# Mutating a helical minibinder against a Simkania CheY homolog

The target was a homolog of the chemotaxis protein CheY from Simkania, possibly a single domain of that protein.

Target sequence: MVLAASPSSNRILYTDDTEFYRISVSAMLTKLGYTVLSVESAKRALEIIAKDQNFFSYLTDYHMPEMNGASLIRKLQESGINGDFVLHTSDSYDDIAEVIDSLKIRYLQKPATREQFIQLYGRVNQ

The site comprised the target's helical residues E19, F20, Y21, I23, S24, V25, A27, M28, K31 and R114, along with its loop residues T18, P111, A112 and T113. The binder was a 63-residue miniprotein that faced this surface with two helices.

Starting binder: GISEREAKFLEIALQHYEMLKDAREEMKNNKGERIELARLLFRAMEKYLEKERERLFRREEEQ

Predicted structure:
């Protein structure tokens, strides 16, 4: 008997110190079929990732107190975490291009529409 | 007239109001707590916009 395959990861870890964004983006990504774990700081994200690295994507704000999103991503990459990393920031691409290129990550400007998130991630099949 | 930075902040606020509306539509399935969720989301938006306003005017002072 063949056991049913485990579902592919559809979990997104979303790090953002701004409550409005945590609520709004999580609601929208959940509608697209993702399971979203949102946290308010890079420190909290690191605590979770130390125990669980099964995420489809790591989405993070750039401007956060104490440790910004680029530093968070760099630390994850240096720890050997493979995955999709996306900076979600109000900065224009021109202002952040060096960070995006040096880390070899993806970028989504705030605010983003549902269609922009679909273009970025797609819908989860149901 | 309004200053260039005030006009930019107003545009940011309008963009986020549209995001607020979209987020509220995505939450409509929780009918019994809709009013409380709307208040929470609005307060969160105000807090974010105040932070964004401070960022914009800090740039002005650095010039």
């Amino acid at each position: 008997m063949v056991l049913a395959a485990s579902p592919s990861s559809n979990r997104i870890l979303y790090t953002d110190d701004t409550e409005f964004y945590r609520i709004s983006v999580s609601a929208m990504l959940t509608k697209l079929g993702y399971t979203v774990l949102s946290v308010e700081s890079a420190k909290r994200a690191l605590e979770i990732i130390a125990k669980d690295q099964n995420f489809f994507s790591y989405l993070t704000d750039y401007h956060m107190p104490e440790m910004n999103g680029a530093s968070l991503i760099r630390k994850l990459q240096e720890s050997g975490i493979n995955g999709d990393f996306v900076l979600h920031t109000s900065d224009s691409y021109d202002d952040i291009a060096e960070v995006i290129d040096s880390l070899k990550i993806r970028y989504l400007q705030k605010p983003a529409t549902r269609e922009q998130f679909i273009q970025l991630y797609g819908r989860v099949n149901q | 007239g309004i200053s260039e930075r005030e006009a930019k902040f107003l545009e940011i606020a309008l963009q986020h109001y549209e995001m607020l509306k979209d987020a509220r539509e995505e939450m409509k399935n929780n009918k019994g707590e809709r009013i409380e969720l709307a208040r929470l989301l609005f307060r969160a938006m105000e807090k974010y916009l105040e932070k964004e306003r401070e960022r914009l005017f800090r740039r002005e002072e650095e010039q």

All structures and effects on binding described here came from a predictive model, not from laboratory experiments. Each round made one mutation in the best design so far and compared the variant with that design.

## Round 1: H16F

Owing to H16F, the complex was predicted to weaken. On the binder's first helix, H16 had rested against target F20, Y21 and P111 and formed a hydrogen bond to Y21. The variant could not be placed reliably on the target. Phenylalanine offers a ring but no hydrogen-bonding group, so the missing polar interaction was a plausible cause. H16 stayed.

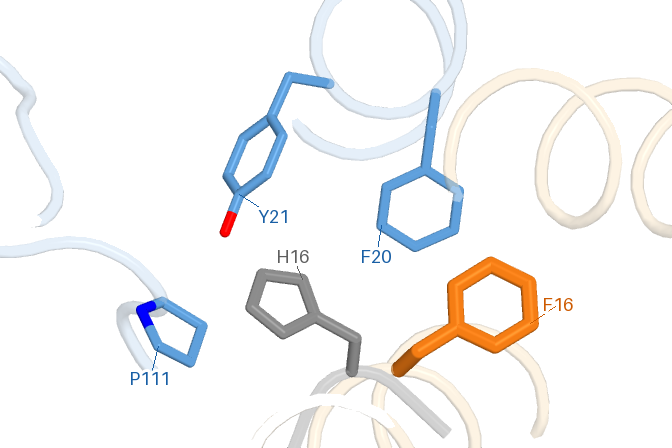
H16F laid onto the earlier design's pose near target F20, Y21 and P111, with the old side chain gray, the new one orange and target residues blue. In every panel, a dashed line is a polar contact in that particular model; the discussion ignores those that don't recur across predictions.

## Round 2: Q15A

Q15A was evaluated next, and the resulting binder was predicted to hold the target about as tightly as before. Both side chains touched target P111 from the first helix, suggesting that glutamine's length and amide were dispensable. Elsewhere, binder E52 gained a hydrogen bond to target S90 and binder R55 met target H63, with no net benefit. Q15 was retained.

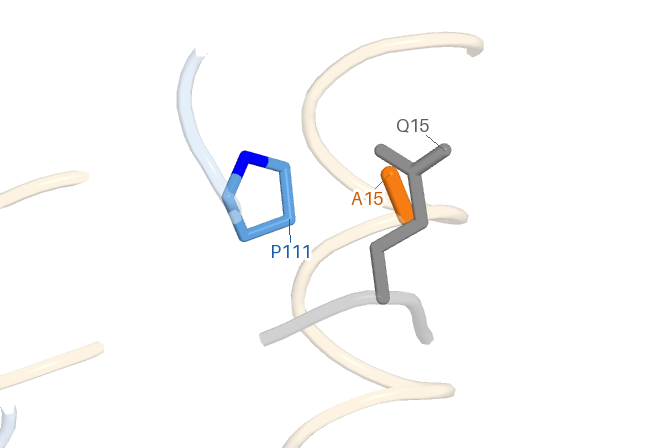
Q15A beside target P111.

## Round 3: E26A

With E26A introduced, the predicted affinity rose sharply. Alanine preserved the glutamate's contacts with target A27 and K31, and binder M19 additionally reached target M28. A glutamate near a lysine might look attractive, but a small side chain probably let the first helix sit more comfortably against the target's helix. Alanine also favors helical structure. This variant became the best design so far.

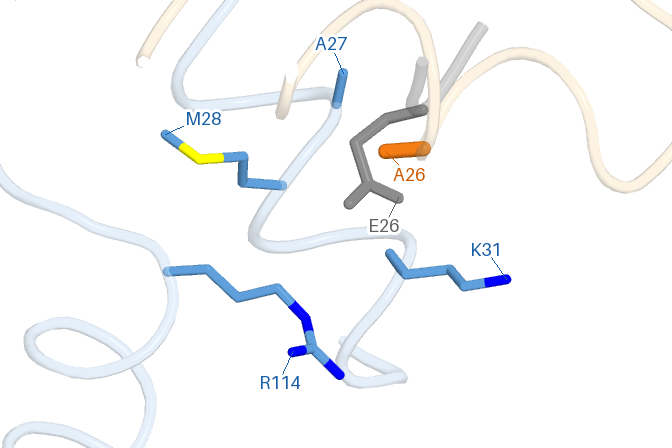
E26A with target A27, M28, K31 and R114.

## Round 4: L41F

The L41F variant was assessed, and the computed verdict was strongly detrimental. From the second helix, binder L41 had nestled against target F20 and I23. With phenylalanine, the model found no dependable binding arrangement. The larger, rigid ring may have been too bulky for this hydrophobic patch, and it was discarded.

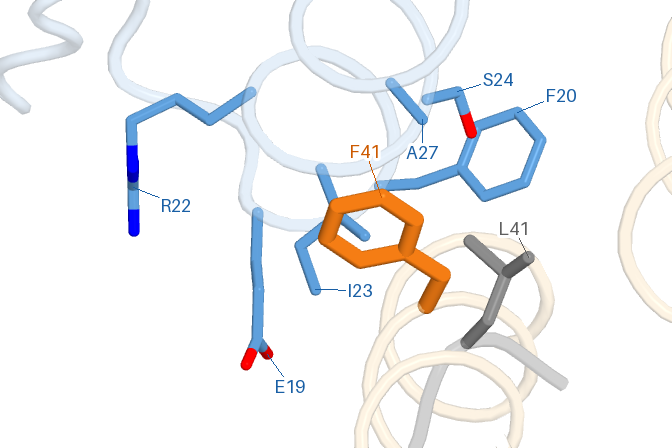
L41F laid onto the earlier design's pose near target E19, F20, R22, I23, S24 and A27.

## Round 5: M27F

Once the binder acquired M27F, the modelled complex was far less stable. Methionine and phenylalanine both touched target A27 from the first helix, but binder M19 lost its contact with target M28. The stiff ring may have shifted the helix where flexible methionine could adapt. M27 remained.

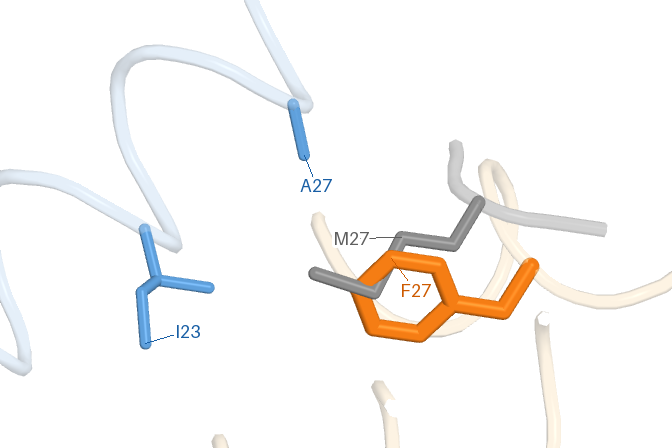
M27F near target I23 and A27.

## Round 6: H16E

H16E caused the predicted complex to weaken greatly. Histidine's contacts with target F20, Y21 and P111 gave way to an uncertain placement of the binder. Glutamate can accept hydrogen bonds, but it lacks a ring and would bring a charge into largely nonpolar surroundings. Together with round 1, this suggested that the position needed both a ring and a polar group. The mutation was dropped.

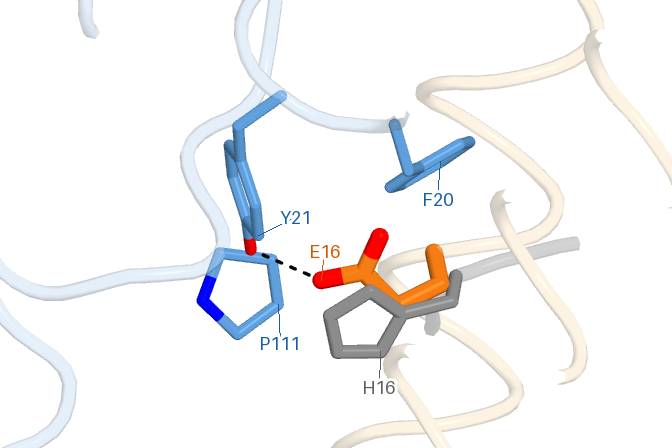
H16E near target F20, Y21 and P111.

## Round 7: D22Q

The mutation under evaluation was D22Q, and it gave a tighter predicted binder. On the first helix, aspartate had touched target M28. Glutamine instead lay against target T113 and formed a hydrogen bond to the backbone of target R114. Its extra length and neutral amide probably let it reach that backbone while removing a charge from beside the methionine. The design carrying E26A and D22Q became the best design so far.

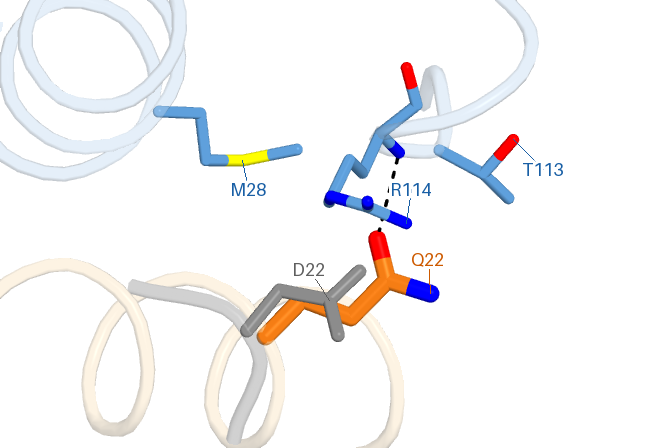
D22Q with target M28, T113 and R114.

## Round 8: M19V

With M19V in place, the predicted affinity fell. In the best design so far, binder M19 spanned target F20, Y21 and S24 from the first helix, whereas valine touched F20 and P111. Binder H16 also lost its packing against target Y21, and binder L20 separated from target F20. Short, branched valine seemed unable to fill the same space, so methionine was kept.

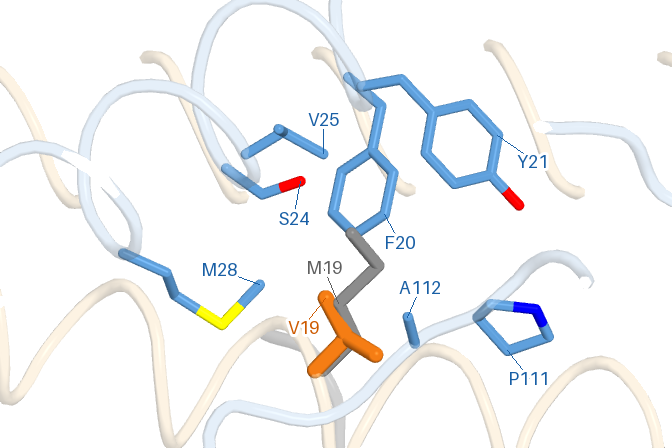
M19V among target F20, Y21, S24, V25, M28, P111 and A112.

## Round 9: L40N

For L40N, the predicted effect on binding was detrimental. Binder L40, on the second helix, had leaned against target I23, while asparagine made no consistent contact with the target. A small polar amide was probably a poor partner for isoleucine's hydrocarbon side chain. The mutation was not carried forward.

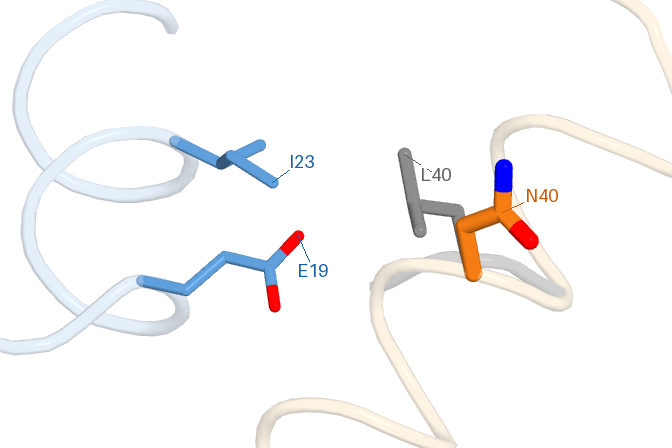
L40N near target E19 and I23.

## Round 10: Y48F

Given Y48F, the complex was expected to be about as stable as before. On the second helix, tyrosine had touched target T18 and Y21. Phenylalanine touched F20 and Y21, while binder L41 lost contact with target I23. The hydroxyl appeared unnecessary with the ring preserved, but removing it brought no advantage, and Y48 stayed.

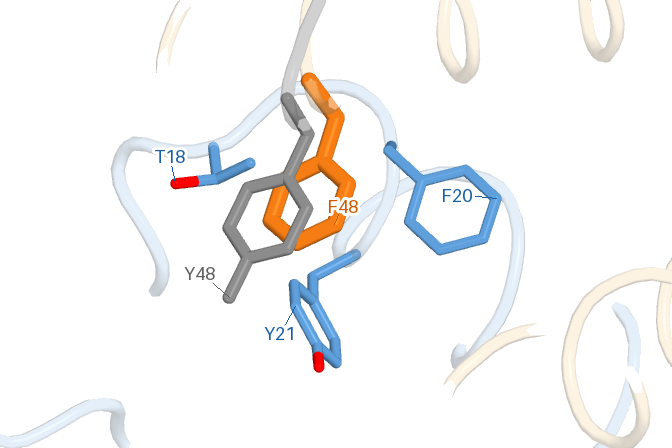
Y48F with target T18, F20 and Y21.

## Round 11: M45L

M45L left the predicted strength of the complex essentially intact. Leucine took over methionine's contact with target F20 from the second helix. Either medium-sized hydrophobic side chain seemed able to cover this part of the ring. With nothing gained, M45 was retained.

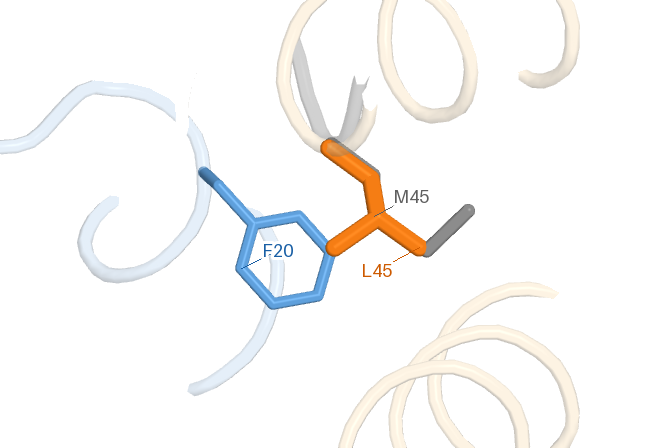
M45L beside target F20.

## Round 12: A26W

A26W came under evaluation and yielded a much looser predicted binder. In the best design so far, binder A26 sat against target A27, M28 and K31. With tryptophan, the model could not settle on a trustworthy complex. This fitted the inference from round 3 that the two helices left little room here. Alanine stayed.

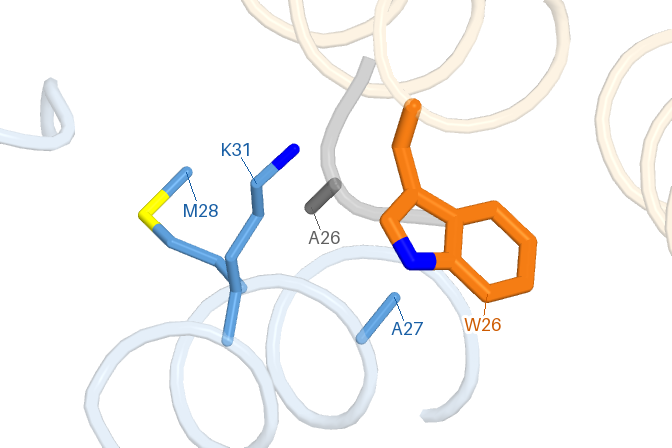
A26W near target A27, M28 and K31.

## Round 13: E11R

After E11R was introduced, the computed affinity dropped. Neither glutamate nor arginine made lasting contact with the target from this first-helix position, although binder M19 lost its contact with target S24. Direct contacts did not explain the result; the charge reversal may have acted indirectly. The mutation was set aside.

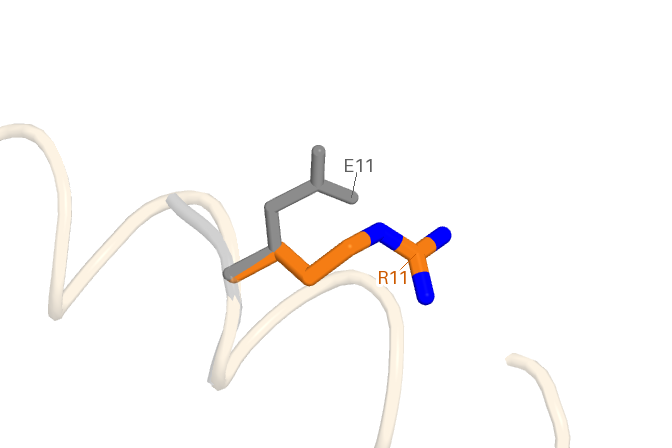
E11R, with no target residue close enough to be drawn.

## Round 14: L40Y

The computed verdict on L40Y was unfavorable. Tyrosine kept leucine's contact with target I23, and it also touched target E19 and formed a hydrogen bond to it. Binder M19 gained target P111 but lost target S24, binder H16 lost target F20, and binder A44 lost target E19. The new hydrogen bond apparently did not repay the disturbance across both helices. L40 was kept.

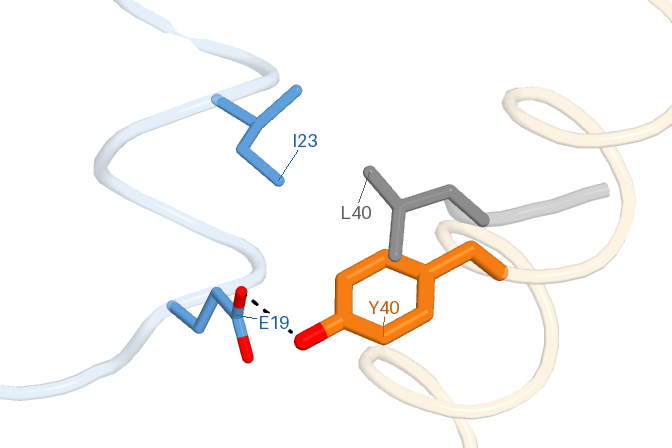
L40Y with target E19 and I23.

## Round 15: M27L

When the binder took on M27L, the complex was predicted to be less stable. Leucine touched target A27 just as methionine had, so the contacts offered no explanation. Since phenylalanine had also fared poorly, the position may have preferred a slender, unbranched chain. M27 stayed.

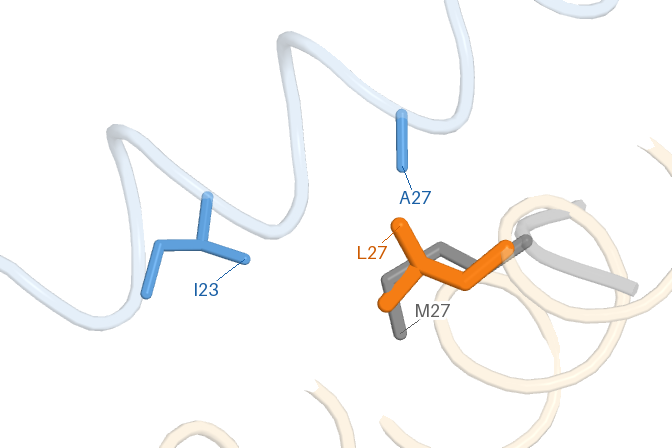
M27L near target I23 and A27.

## Round 16: M19F

As a result of M19F, the modelled complex weakened considerably. Phenylalanine retained methionine's contacts with target F20, Y21 and S24 and added M28 and P111. However, binder H16 and L20 both lost target F20, and binder A26 lost target K31. The ring probably gained its contacts by displacing its neighbors. With valine also disfavored, methionine's combination of reach and flexibility looked important, and it was retained.

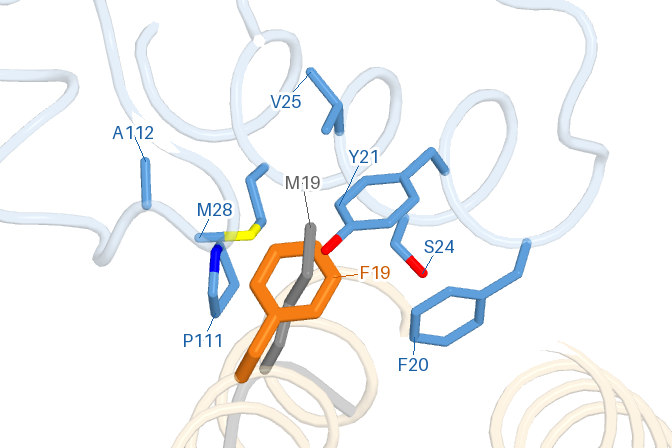
M19F among target F20, Y21, S24, V25, M28, P111 and A112.

## Round 17: L20I

Evaluation of L20I gave a far looser predicted binder. Both isomers touched target F20 from the first helix, but binder M19 lost target S24. That small change hardly accounted for so large an effect. Isoleucine branches next to the backbone, which may have strained the helix or its fit against the ring. L20 remained.

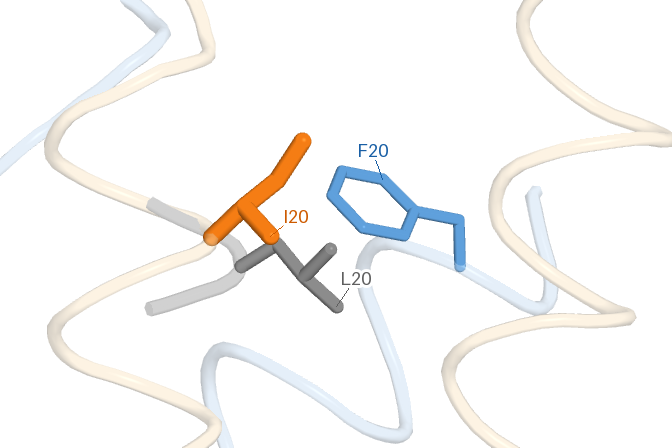
L20I beside target F20.

## Round 18: L41F

With L41F introduced again, now alongside D22Q, the predicted affinity fell steeply. This time the complex could be modelled, and phenylalanine kept leucine's contact with target F20 but not with I23. Binder L40 also lost target I23, and binder H16 lost target F20, while binder M19 gained target P111. The pattern supported the idea that a ring here pushed the binder out of position. L41 was kept.

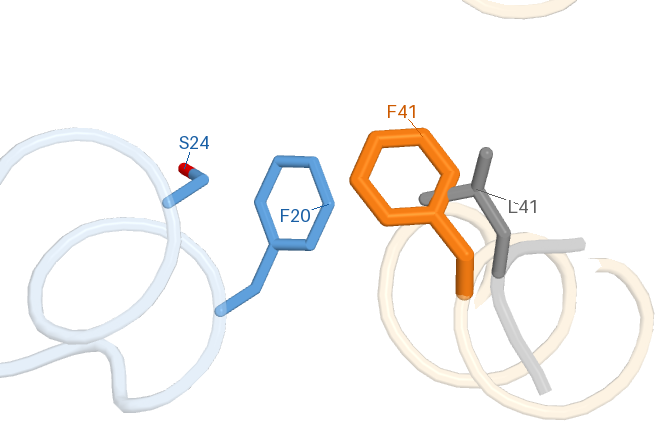
L41F near target F20 and S24, with the old binder laid onto the new pose.

## Round 19: A26M

A26M was assessed as strongly detrimental to predicted binding. Methionine touched target A27 and K31 but gave up alanine's contact with M28, and binder M27 lost target A27. Glutamate, tryptophan and methionine had all done far worse than alanine, which pointed to size rather than charge as the main constraint. The mutation was rejected.

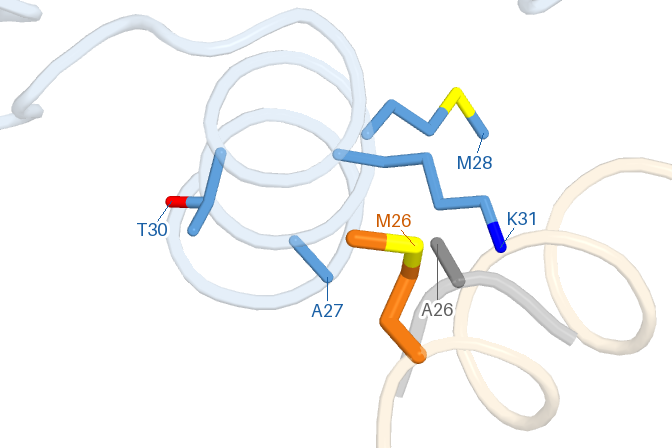
A26M with target A27, M28, T30 and K31.

## The final design

The best design overall carried E26A and D22Q. It was predicted to bind far better than the starting design, and its interface was modelled with confidence.

Final binder: GISEREAKFLEIALQHYEMLKQAREAMKNNKGERIELARLLFRAMEKYLEKERERLFRREEEQ

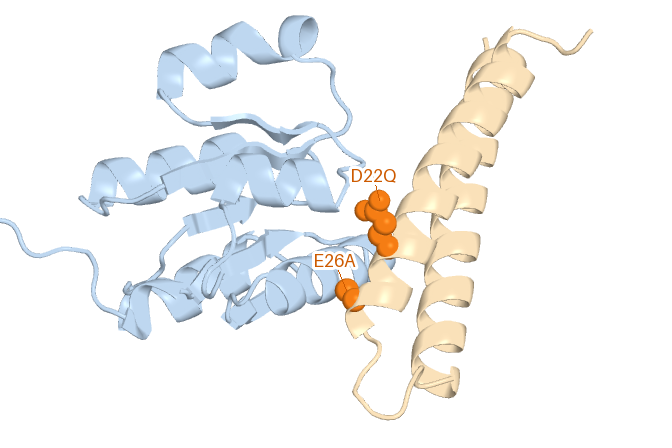
The whole final complex, with the target pale blue, the binder pale orange and the side chains changed by D22Q and E26A as orange spheres.

## What this target wanted from a binder

The predictions favored a close-fitting, mostly hydrophobic surface around target F20, Y21 and I23. On the binder's first helix, that meant histidine at 16 to supply a ring and a hydrogen bond to target Y21, flexible methionine at 19 and leucine at 20. On the second helix, leucines at 40 and 41 covered target I23, with binder L41 and A44 also meeting target F20.

The predicted gains lay further along the first helix: a small alanine at 26 against target A27, M28 and K31, and a glutamine at 22 reaching the backbone of target R114. Methionine was preferred at binder position 27. There was more freedom at 15 (glutamine or alanine), 45 (methionine or leucine) and 48 (tyrosine or phenylalanine).

The predictions argued against large side chains at binder position 26, aromatic rings at 19, 27, 40 and 41, branching next to the backbone at 19 and 20, asparagine at 40 and arginine at 11. Overall, they favored side chains that fitted without disturbing their neighbors over larger ones that added contacts at those neighbors' expense.